Mutating an antibody Fv against ribosomal protein bS20

The target was small ribosomal subunit protein bS20 from a Gammaproteobacteria bacterium.

Target sequence: MSSLSRPMANIQSAKKRSRQANSRNALKSSQRASIRTMIKSVEEAINQKDSSKAKDLFASAQKALDKLANKKVLPKNKVARQKSRLSNSIKKLG

Starting Fv, numbered sequentially along each chain: VH: QVQLVQSGAEVKKPGSSVKVSCKASGGTFSSMAISWVRQAPGQGLEWMGRITASDGTANYAQKFQGRVTITADKSTSTAYMELSSLRSEDTAVYYCARDLHSYSSSSGYLGMDVWGQGTAVTVSS VL: DIQMTQSPSSLSASVGDRVTITCRASQSIGHALSWYQQKPGKAPKLLIYAAFIQYSGVPSRFSGSGSGTDFTLTITSLQPEDFATYYCQQSVDGSVTFGQGTKVEIK

The predicted pose of the binder on its target:
Amino acid sequence: MSSLSRPMANIQSAKKRSRQANSRNALKSSQRASIRTMIKSVEEAINQKDSSKAKDLFASAQKALDKLANKKVLPKNKVARQKSRLSNSIKKLG
Amino acid sequence: QVQLVQSGAEVKKPGSSVKVSCKASGGTFSSMAISWVRQAPGQGLEWMGRITASDGTANYAQKFQGRVTITADKSTSTAYMELSSLRSEDTAVYYCARDLHSYSSSSGYLGMDVWGQGTAVTVSS
Amino acid sequence: DIQMTQSPSSLSASVGDRVTITCRASQSIGHALSWYQQKPGKAPKLLIYAAFIQYSGVPSRFSGSGSGTDFTLTITSLQPEDFATYYCQQSVDGSVTFGQGTKVEIK
Repeated sequence: MSSLSRPMANIQSAKKRSRQANSRNALKSSQRASIRTMIKSVEEAINQKDSSKAKDLFASAQKALDKLANKKVLPKNKVARQKSRLSNSIKKLG
Repeated sequence: QVQLVQSGAEVKKPGSSVKVSCKASGGTFSSMAISWVRQAPGQGLEWMGRITASDGTANYAQKFQGRVTITADKSTSTAYMELSSLRSEDTAVYYCARDLHSYSSSSGYLGMDVWGQGTAVTVSS
Repeated sequence: DIQMTQSPSSLSASVGDRVTITCRASQSIGHALSWYQQKPGKAPKLLIYAAFIQYSGVPSRFSGSGSGTDFTLTITSLQPEDFATYYCQQSVDGSVTFGQGTKVEIK
């Protein structure tokens, strides 16, 4: 009664949960990398003063940012600040 | 809105050259990169090369190196693709497209978002 | 050169079906993958870039996923206007390679 080892089923369940968590983290990491690339492309179009390219890329970035916020891959407050920052920068182009 | 308008269809004899134009409107041509992609009848898409309009730097697919010349004229907002020593297998529709590139080290993460209508080139004797 | 292999080469489906198309790179391309739709006699249309980012104006039923060598385009509810040929494309280091295409036909 006083000396119990972890059941074999609990060990196998813990291994399964660890593998699933690692897979989800890799997916989230890949999605964050893709959105960072997209944000950089919007910023570069802004730096080049290419308003048309910046607007086109920002429309795509905004949709992706909102999707990742809804999936809780990114914090909603961070997404809101990013969208506001990029939108304001594009407005200044023209 | 960015639009790309290409020159009209051409019929060419083997051994000759063709020069296709791609005029951009509605954007900042001097910051664009323009890619050329062809498609033979019933076949897939084949990238030929790209020009960066700002500095005139062209990059070519190895298959076309030595036969293709891609240029840009900022004063007319027009890119050109010239293919020499034409053969019957060069019969295809030739497209220009705005290539979305980035100054980041991950320049290969962007695609081609605005396409011209295509130019049919027929090479026959 | 990085070779891009699509699977399947063609498929038949009905309106409302879920369709999955895969693209495999011969070496890792990170997330440097784009998807295009092409209808007969028309220029290709960009759907997805950076593996999962929908281009402006693309319907939400189109989604992309994957990284490294294995990538997927999914259409969650096929519409009549979605019968077309789909191409994947890599552009690592500015070199461009297309997959051979996947034709989606009406069943």

All structures and effects on binding came from computational prediction, and none was measured.

The first design put proline in place of heavy Ser31 and aspartate in place of light Ser56. The heavy serine had hydrogen-bonded to target Asp50, and the light serine had made a backbone hydrogen bond with target Ser60. The mutations made predicted binding far weaker, and no reliable complex emerged. Proline lacks a hydroxyl, and aspartate may have been repelled by nearby target Asp56, but their effects could not be separated. The starting Fv remained the current lead.

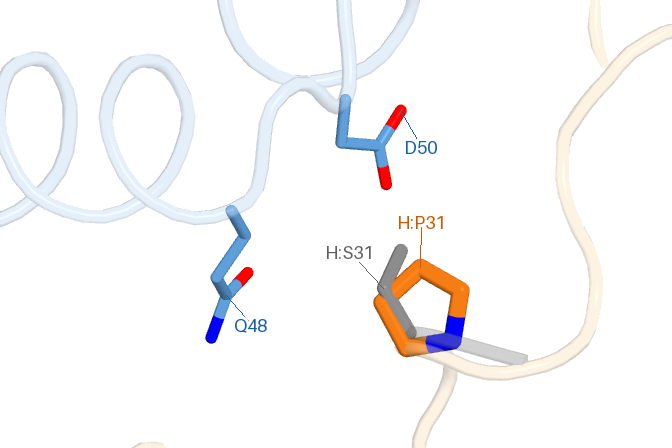
Proline (orange) in place of heavy Ser31 (gray), overlaid on the earlier pose, with target Gln48 and Asp50 (blue). Only one of the repeated predictions is pictured each time, with dashes for its possible hydrogen bonds; the text goes by what most predictions agree on, which may be fewer bonds.

Next came asparagine in place of heavy Tyr103, which had packed against target Glu44 and made a backbone hydrogen bond to it, with glycine in place of light Ser56. The predicted outcome was a gain of affinity, and this design became the current lead. The asparagine only grazed Glu44, while the glycine kept the backbone bond to target Ser60, which needed no side chain. These contacts did not explain the gain.

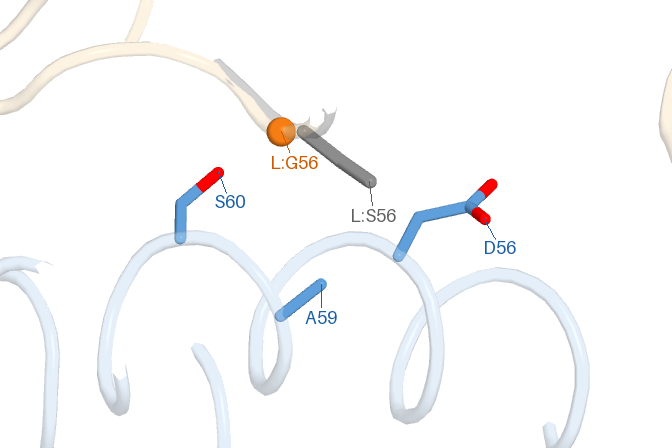
Glycine in place of light Ser56, with target Asp56, Ala59 and Ser60.

Threonine in place of heavy Ser104, which had only brushed target Glu44, was paired with serine in place of light Ile53, which had packed against target Ser34, Met38, Ser60 and Ala64. With these mutations, recognition was predicted to deteriorate sharply. The threonine packed and hydrogen-bonded with Glu44, but the serine retained only Met38. Lost packing between the target's helices was the likelier cause, though neither mutation was tested alone.

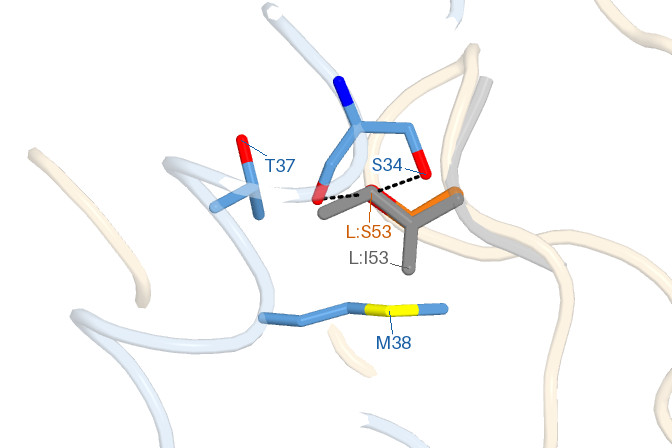
Serine in place of light Ile53, with target Ser34, Thr37 and Met38.

Asparagine was then tried in place of heavy Gly27, a CDR-H1 residue that scarcely reached target Ser52. Relative to the current lead, the modelled interaction was weaker. The asparagine found no lasting contact, although heavy Ser31 and Leu110 gained packing. The loop may have needed glycine's backbone freedom.

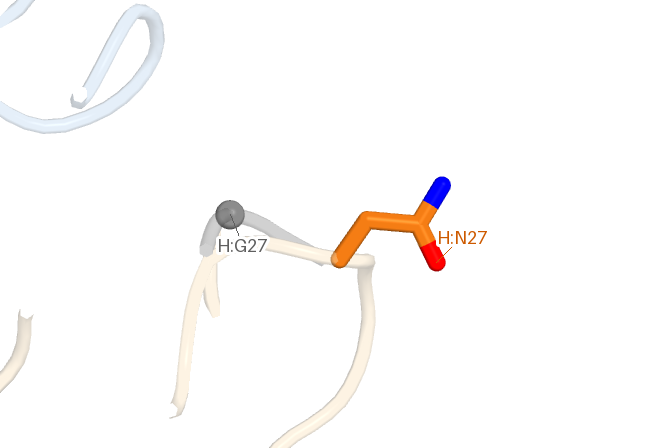
Asparagine in place of heavy Gly27, with no target residue close enough to show.

Another design placed serine at both light His31 and light Gln54. The histidine had packed against target Ala33 and Ser34 and hydrogen-bonded to Thr37. The glutamine had packed and hydrogen-bonded with target Lys63 and made a backbone bond to Ser60. Set against the current lead, the variant was expected to bind more weakly. Light Ser31 traded the histidine's contacts for a hydrogen bond to target Ser30, and light Ser54 lost the bond to Lys63. Both were probably too short.

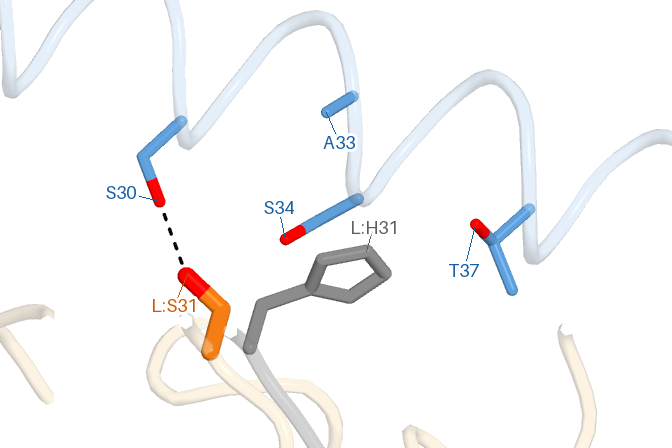
Serine in place of light His31, with target Ser30, Ala33, Ser34 and Thr37.

Leucine in place of the peripheral heavy Gly27 was combined with threonine in place of light His31, the partner of target Ala33, Ser34 and Thr37. The pair made predicted binding weaker. The leucine merely skimmed target Ser52, and the threonine offered only a hydrogen bond to Ser34. New heavy-chain hydrogen bonds to target Asp50 and Glu44 apparently could not offset losing the ring, the glycine or both.

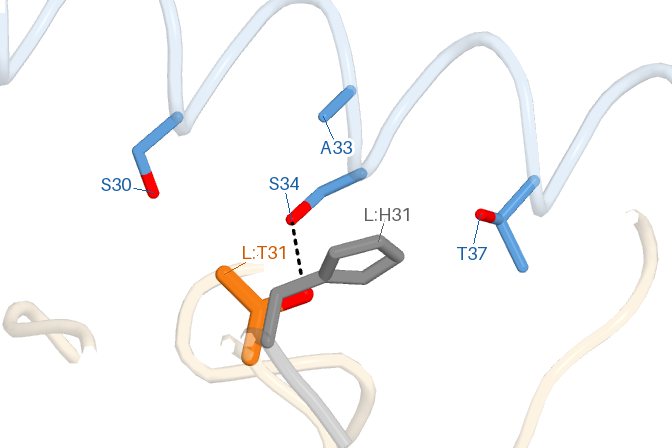
Threonine in place of light His31, with target Ser30, Ala33, Ser34 and Thr37.

Threonine alone was put in place of light Gln54, which had bonded to target Ser60 and Lys63. The prediction was a loss of affinity. The threonine still lay against Lys63 but made neither hydrogen bond. As with serine, a short hydroxyl side chain seemed a poor substitute for an amide that could reach the lysine.

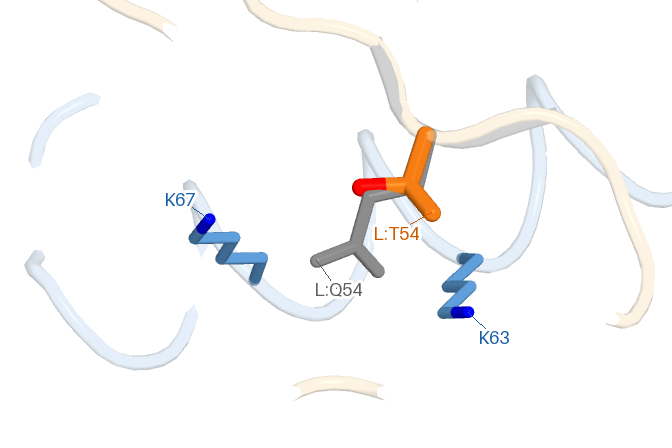
Threonine in place of light Gln54, with target Lys63 and Lys67.

The next design had threonine in place of heavy Ser31 and isoleucine in place of heavy Ser102. The first serine had packed against target Gln48 and hydrogen-bonded to Asp50, and the second had hydrogen-bonded to target Glu44. Recognition was expected to improve, and the design became the current lead. The threonine preserved both contacts and added a backbone bond to target Lys53, while the isoleucine exchanged a hydrogen bond for packing against target Ser41 and Glu44. Either the added bond or the larger nonpolar surface could have helped.

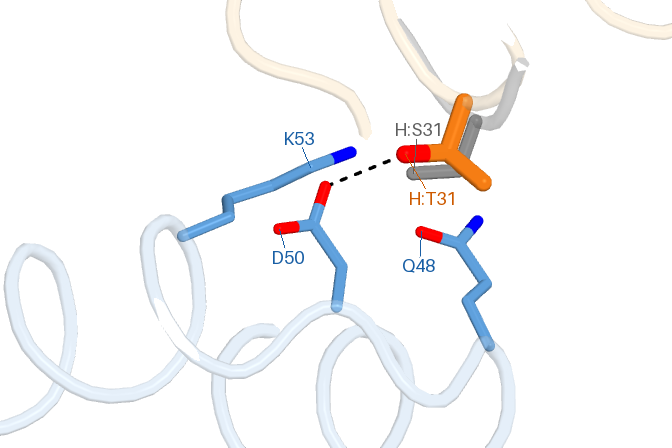
Threonine in place of heavy Ser31, with target Gln48, Asp50 and Lys53.

Tyrosine in place of heavy His101, at the fringe of target Glu44, came with asparagine in place of light His31, which lay over target Ala33, Ser34 and Thr37. Relative to the current lead, the computed interaction was weaker. The tyrosine made no persistent contact. The asparagine kept the hydrogen bond to Thr37 but lost the packing, suggesting that the bond was only part of the light histidine's value, although the tyrosine may have shared the blame.

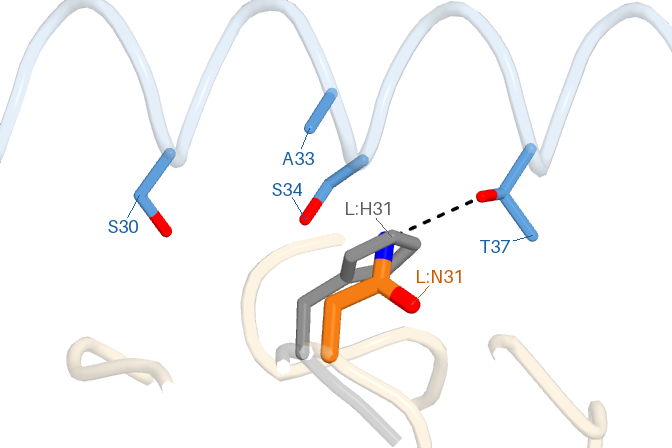
Asparagine in place of light His31, with target Ser30, Ala33, Ser34 and Thr37.

Isoleucine was next put in place of heavy Leu100, a CDR-H3 residue resting on target Leu57. Compared with the current lead, this variant was predicted to bind far more weakly. It still touched Leu57, and some packing appeared elsewhere, but light Tyr49 lost its hydrogen bond to target Ser60 and light Ile53 its packing there. Branching nearer the backbone may have shifted the fit of both chains.

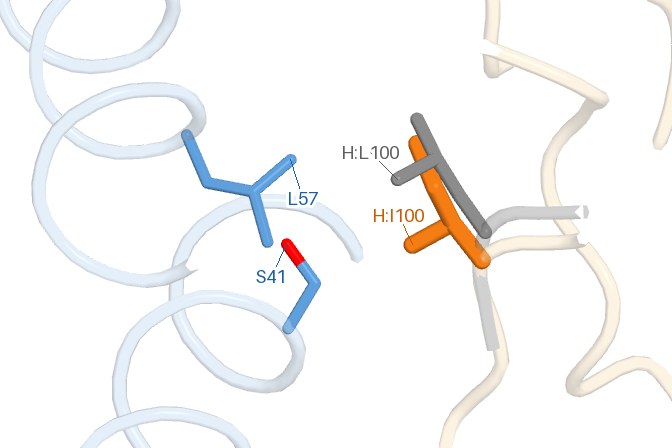
Isoleucine in place of heavy Leu100, with target Ser41 and Leu57.

Valine in place of light His31 altered only the residue facing target Ala33, Ser34 and Thr37. It made modelled binding weaker. The valine packed against target Ser30 alone and could form no side-chain hydrogen bond. Like the earlier substitutes, it seemed unable to match a ring that both covered the helix and bonded to it.

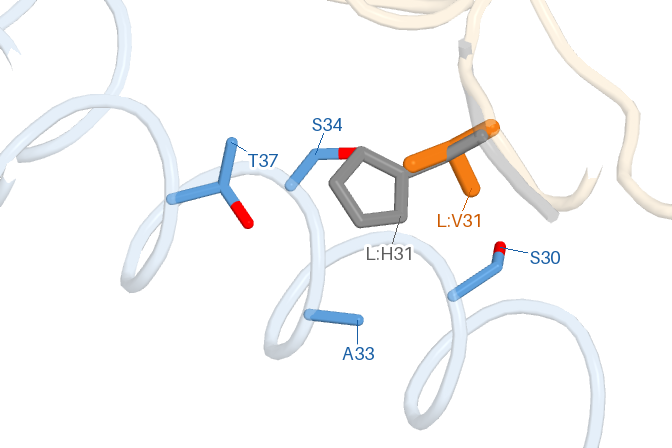
Valine in place of light His31, with target Ser30, Ala33, Ser34 and Thr37.

Alanine was tried in place of heavy Asn103, which by then had a backbone hydrogen bond to target Glu44. The computed result was a loss of affinity. That bond survived, but the one between light Tyr49 and target Ser60 disappeared. Local contacts gave no explanation, so the asparagine may have acted through loop shape.

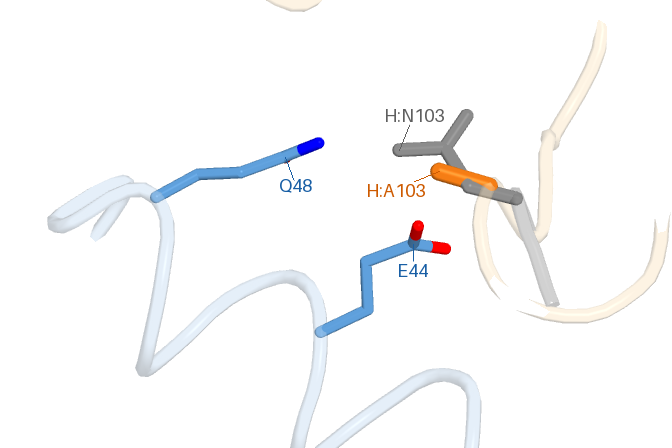
Alanine in place of heavy Asn103, with target Glu44 and Gln48.

Glutamate then went in place of heavy Ile102, which had packed against target Ser41 and Glu44. Recognition was predicted to deteriorate. The glutamate formed a salt bridge with target Lys53 and a hydrogen bond with Gln48, but sat close to the like-charged Glu44, and light Tyr49 again lost its bond to target Ser60. Repulsion and forfeited packing probably outweighed the new polar contacts.

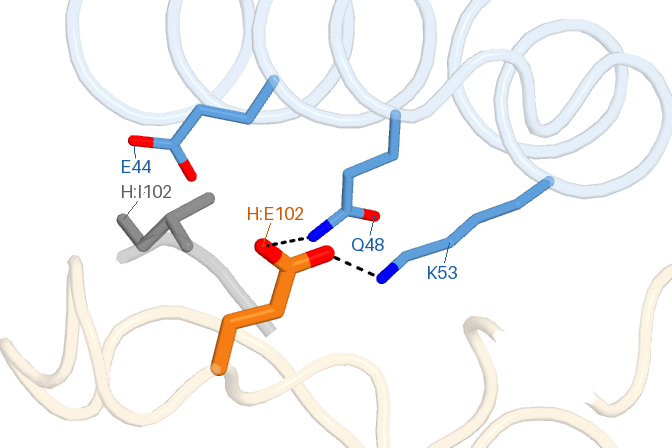
Glutamate in place of heavy Ile102, with target Glu44, Gln48 and Lys53.

Serine in place of heavy Leu100, the partner of target Leu57, was joined by glycine in place of heavy Leu110, which had lightly touched target Thr37, Met38, Ser41 and Leu57. Relative to the current lead, the predicted interaction was much weaker, and the Fv could not be placed with certainty. Removing both leucines plausibly stripped CDR-H3 of the surface that met this partly hydrophobic patch.

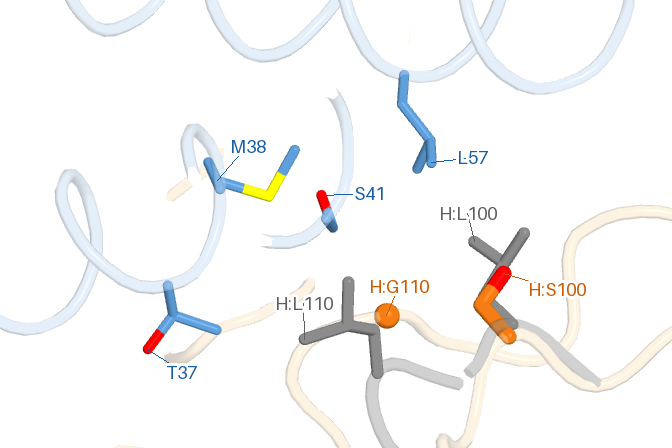
Serine and glycine in place of heavy Leu100 and Leu110, overlaid on the earlier pose, with target Thr37, Met38, Ser41 and Leu57.

A further design had glycine in place of heavy Leu100 and proline in place of heavy Ile102, residues that had packed against target Leu57 and against Ser41 and Glu44, respectively. Against the current lead, the variant was expected to bind far more weakly. No dependable binding mode emerged. Lost packing, a distorted loop or both could have been responsible.

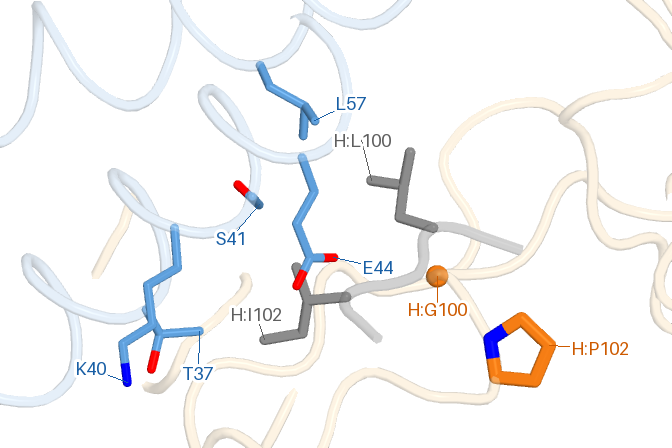
Glycine and proline in place of heavy Leu100 and Ile102, overlaid on the earlier pose, with target Thr37, Lys40, Ser41, Glu44 and Leu57.

Arginine was put in place of light Tyr55, a CDR-L2 residue in only glancing contact with target Ser60 and Lys63. It made predicted binding stronger, and the design became the current lead. The arginine's own contacts were just as slight. Light Ala50 gained packing against target Ser34, and light Ile53 against Ile35, while heavy Leu100 left target Leu57 and light Gln54 lost its backbone bond to Ser60. The benefit seemed indirect, perhaps a reseating of CDR-L2.

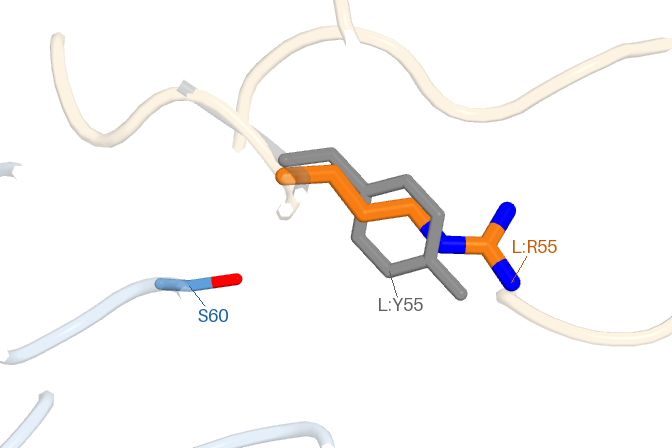
Arginine in place of light Tyr55, with target Ser60.

Threonine in place of heavy His101, then just within reach of target Gln48, accompanied tyrosine in place of light Phe52, which had packed against target Gln31, Ser34 and Leu68. The predicted outcome was a large loss of affinity. The threonine held no contact and the tyrosine lost Leu68, while packing by heavy Asn103 and light Ala50 also vanished. A hydroxyl may have been unwelcome beside the leucine, though the threonine's share was unknown.

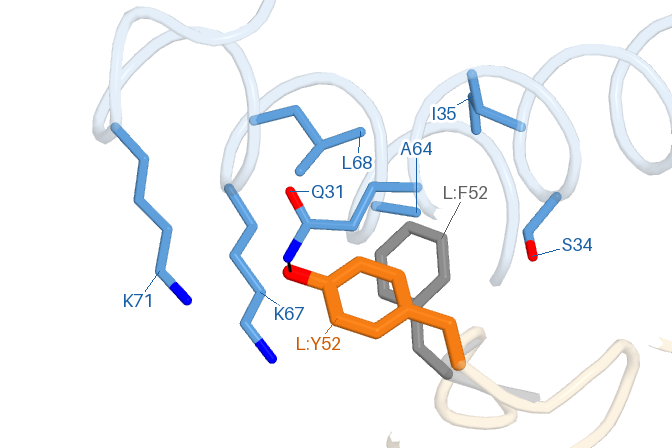
Tyrosine in place of light Phe52, with target Gln31, Ser34, Ala64 and Leu68 among the residues shown.

Glutamine was put in place of light Ile53, which had nestled among target Ser34, Ile35, Met38, Ser60 and Ala64. With this mutation, recognition was expected to deteriorate severely, and no credible complex was found. Together with the serine variant, this suggested that the largely nonpolar pocket tolerated polar side chains poorly.

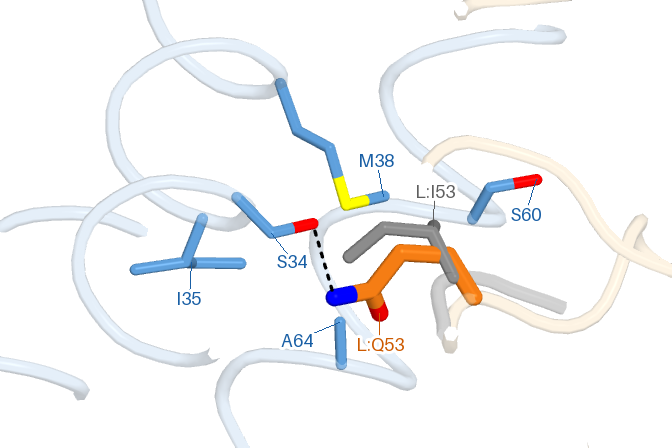
Glutamine in place of light Ile53, with target Ser34, Ile35, Met38, Ser60 and Ala64.

The best design overall thus carried heavy Thr31, Ile102 and Asn103 with light Arg55 and Gly56. Its interface was modelled with confidence, and it was predicted to bind far better than the starting Fv.

Final sequence: VH: QVQLVQSGAEVKKPGSSVKVSCKASGGTFSTMAISWVRQAPGQGLEWMGRITASDGTANYAQKFQGRVTITADKSTSTAYMELSSLRSEDTAVYYCARDLHINSSSSGYLGMDVWGQGTAVTVSS VL: DIQMTQSPSSLSASVGDRVTITCRASQSIGHALSWYQQKPGKAPKLLIYAAFIQRGGVPSRFSGSGSGTDFTLTITSLQPEDFATYYCQQSVDGSVTFGQGTKVEIK

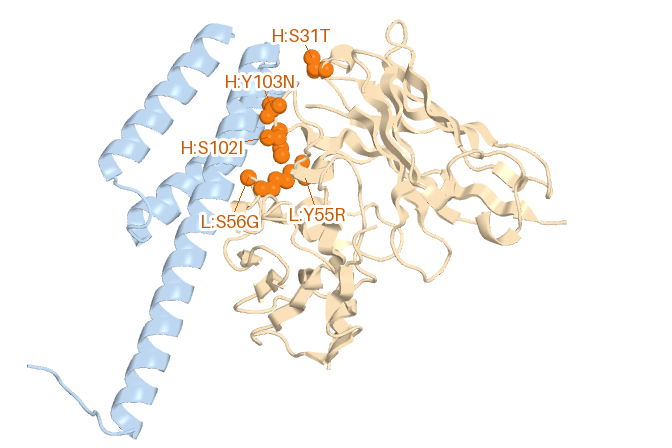
The final complex, with the target pale blue, the binder pale orange and the mutated side chains as orange spheres.

The predictions favored a nonpolar CDR-L2 core, with light Ile53 among target Ile35, Met38 and Ala64 and light Phe52 against target Leu68. Around it, they favored light His31 for packing and bonding at target Thr37, the long amide of light Gln54 for target Lys63, and a preserved hydrogen bond from light Tyr49 to target Ser60. Light Arg55 helped with little direct contact, and glycine sufficed at light 56.

On the heavy chain, the predictions favored leucine at 100, a small hydroxyl side chain at 31 for target Asp50, uncharged packing at 102, asparagine over alanine at 103 and glycine at 27. In the final model, heavy Leu100 had settled against target Lys53 and heavy Ile102 against target Thr37, while heavy Ser104 bonded to target Glu44. They disfavored polar groups in the CDR-L2 core, shorter side chains at light 31 and 54, negative charge beside target Glu44, and even a conservative replacement of heavy Leu100.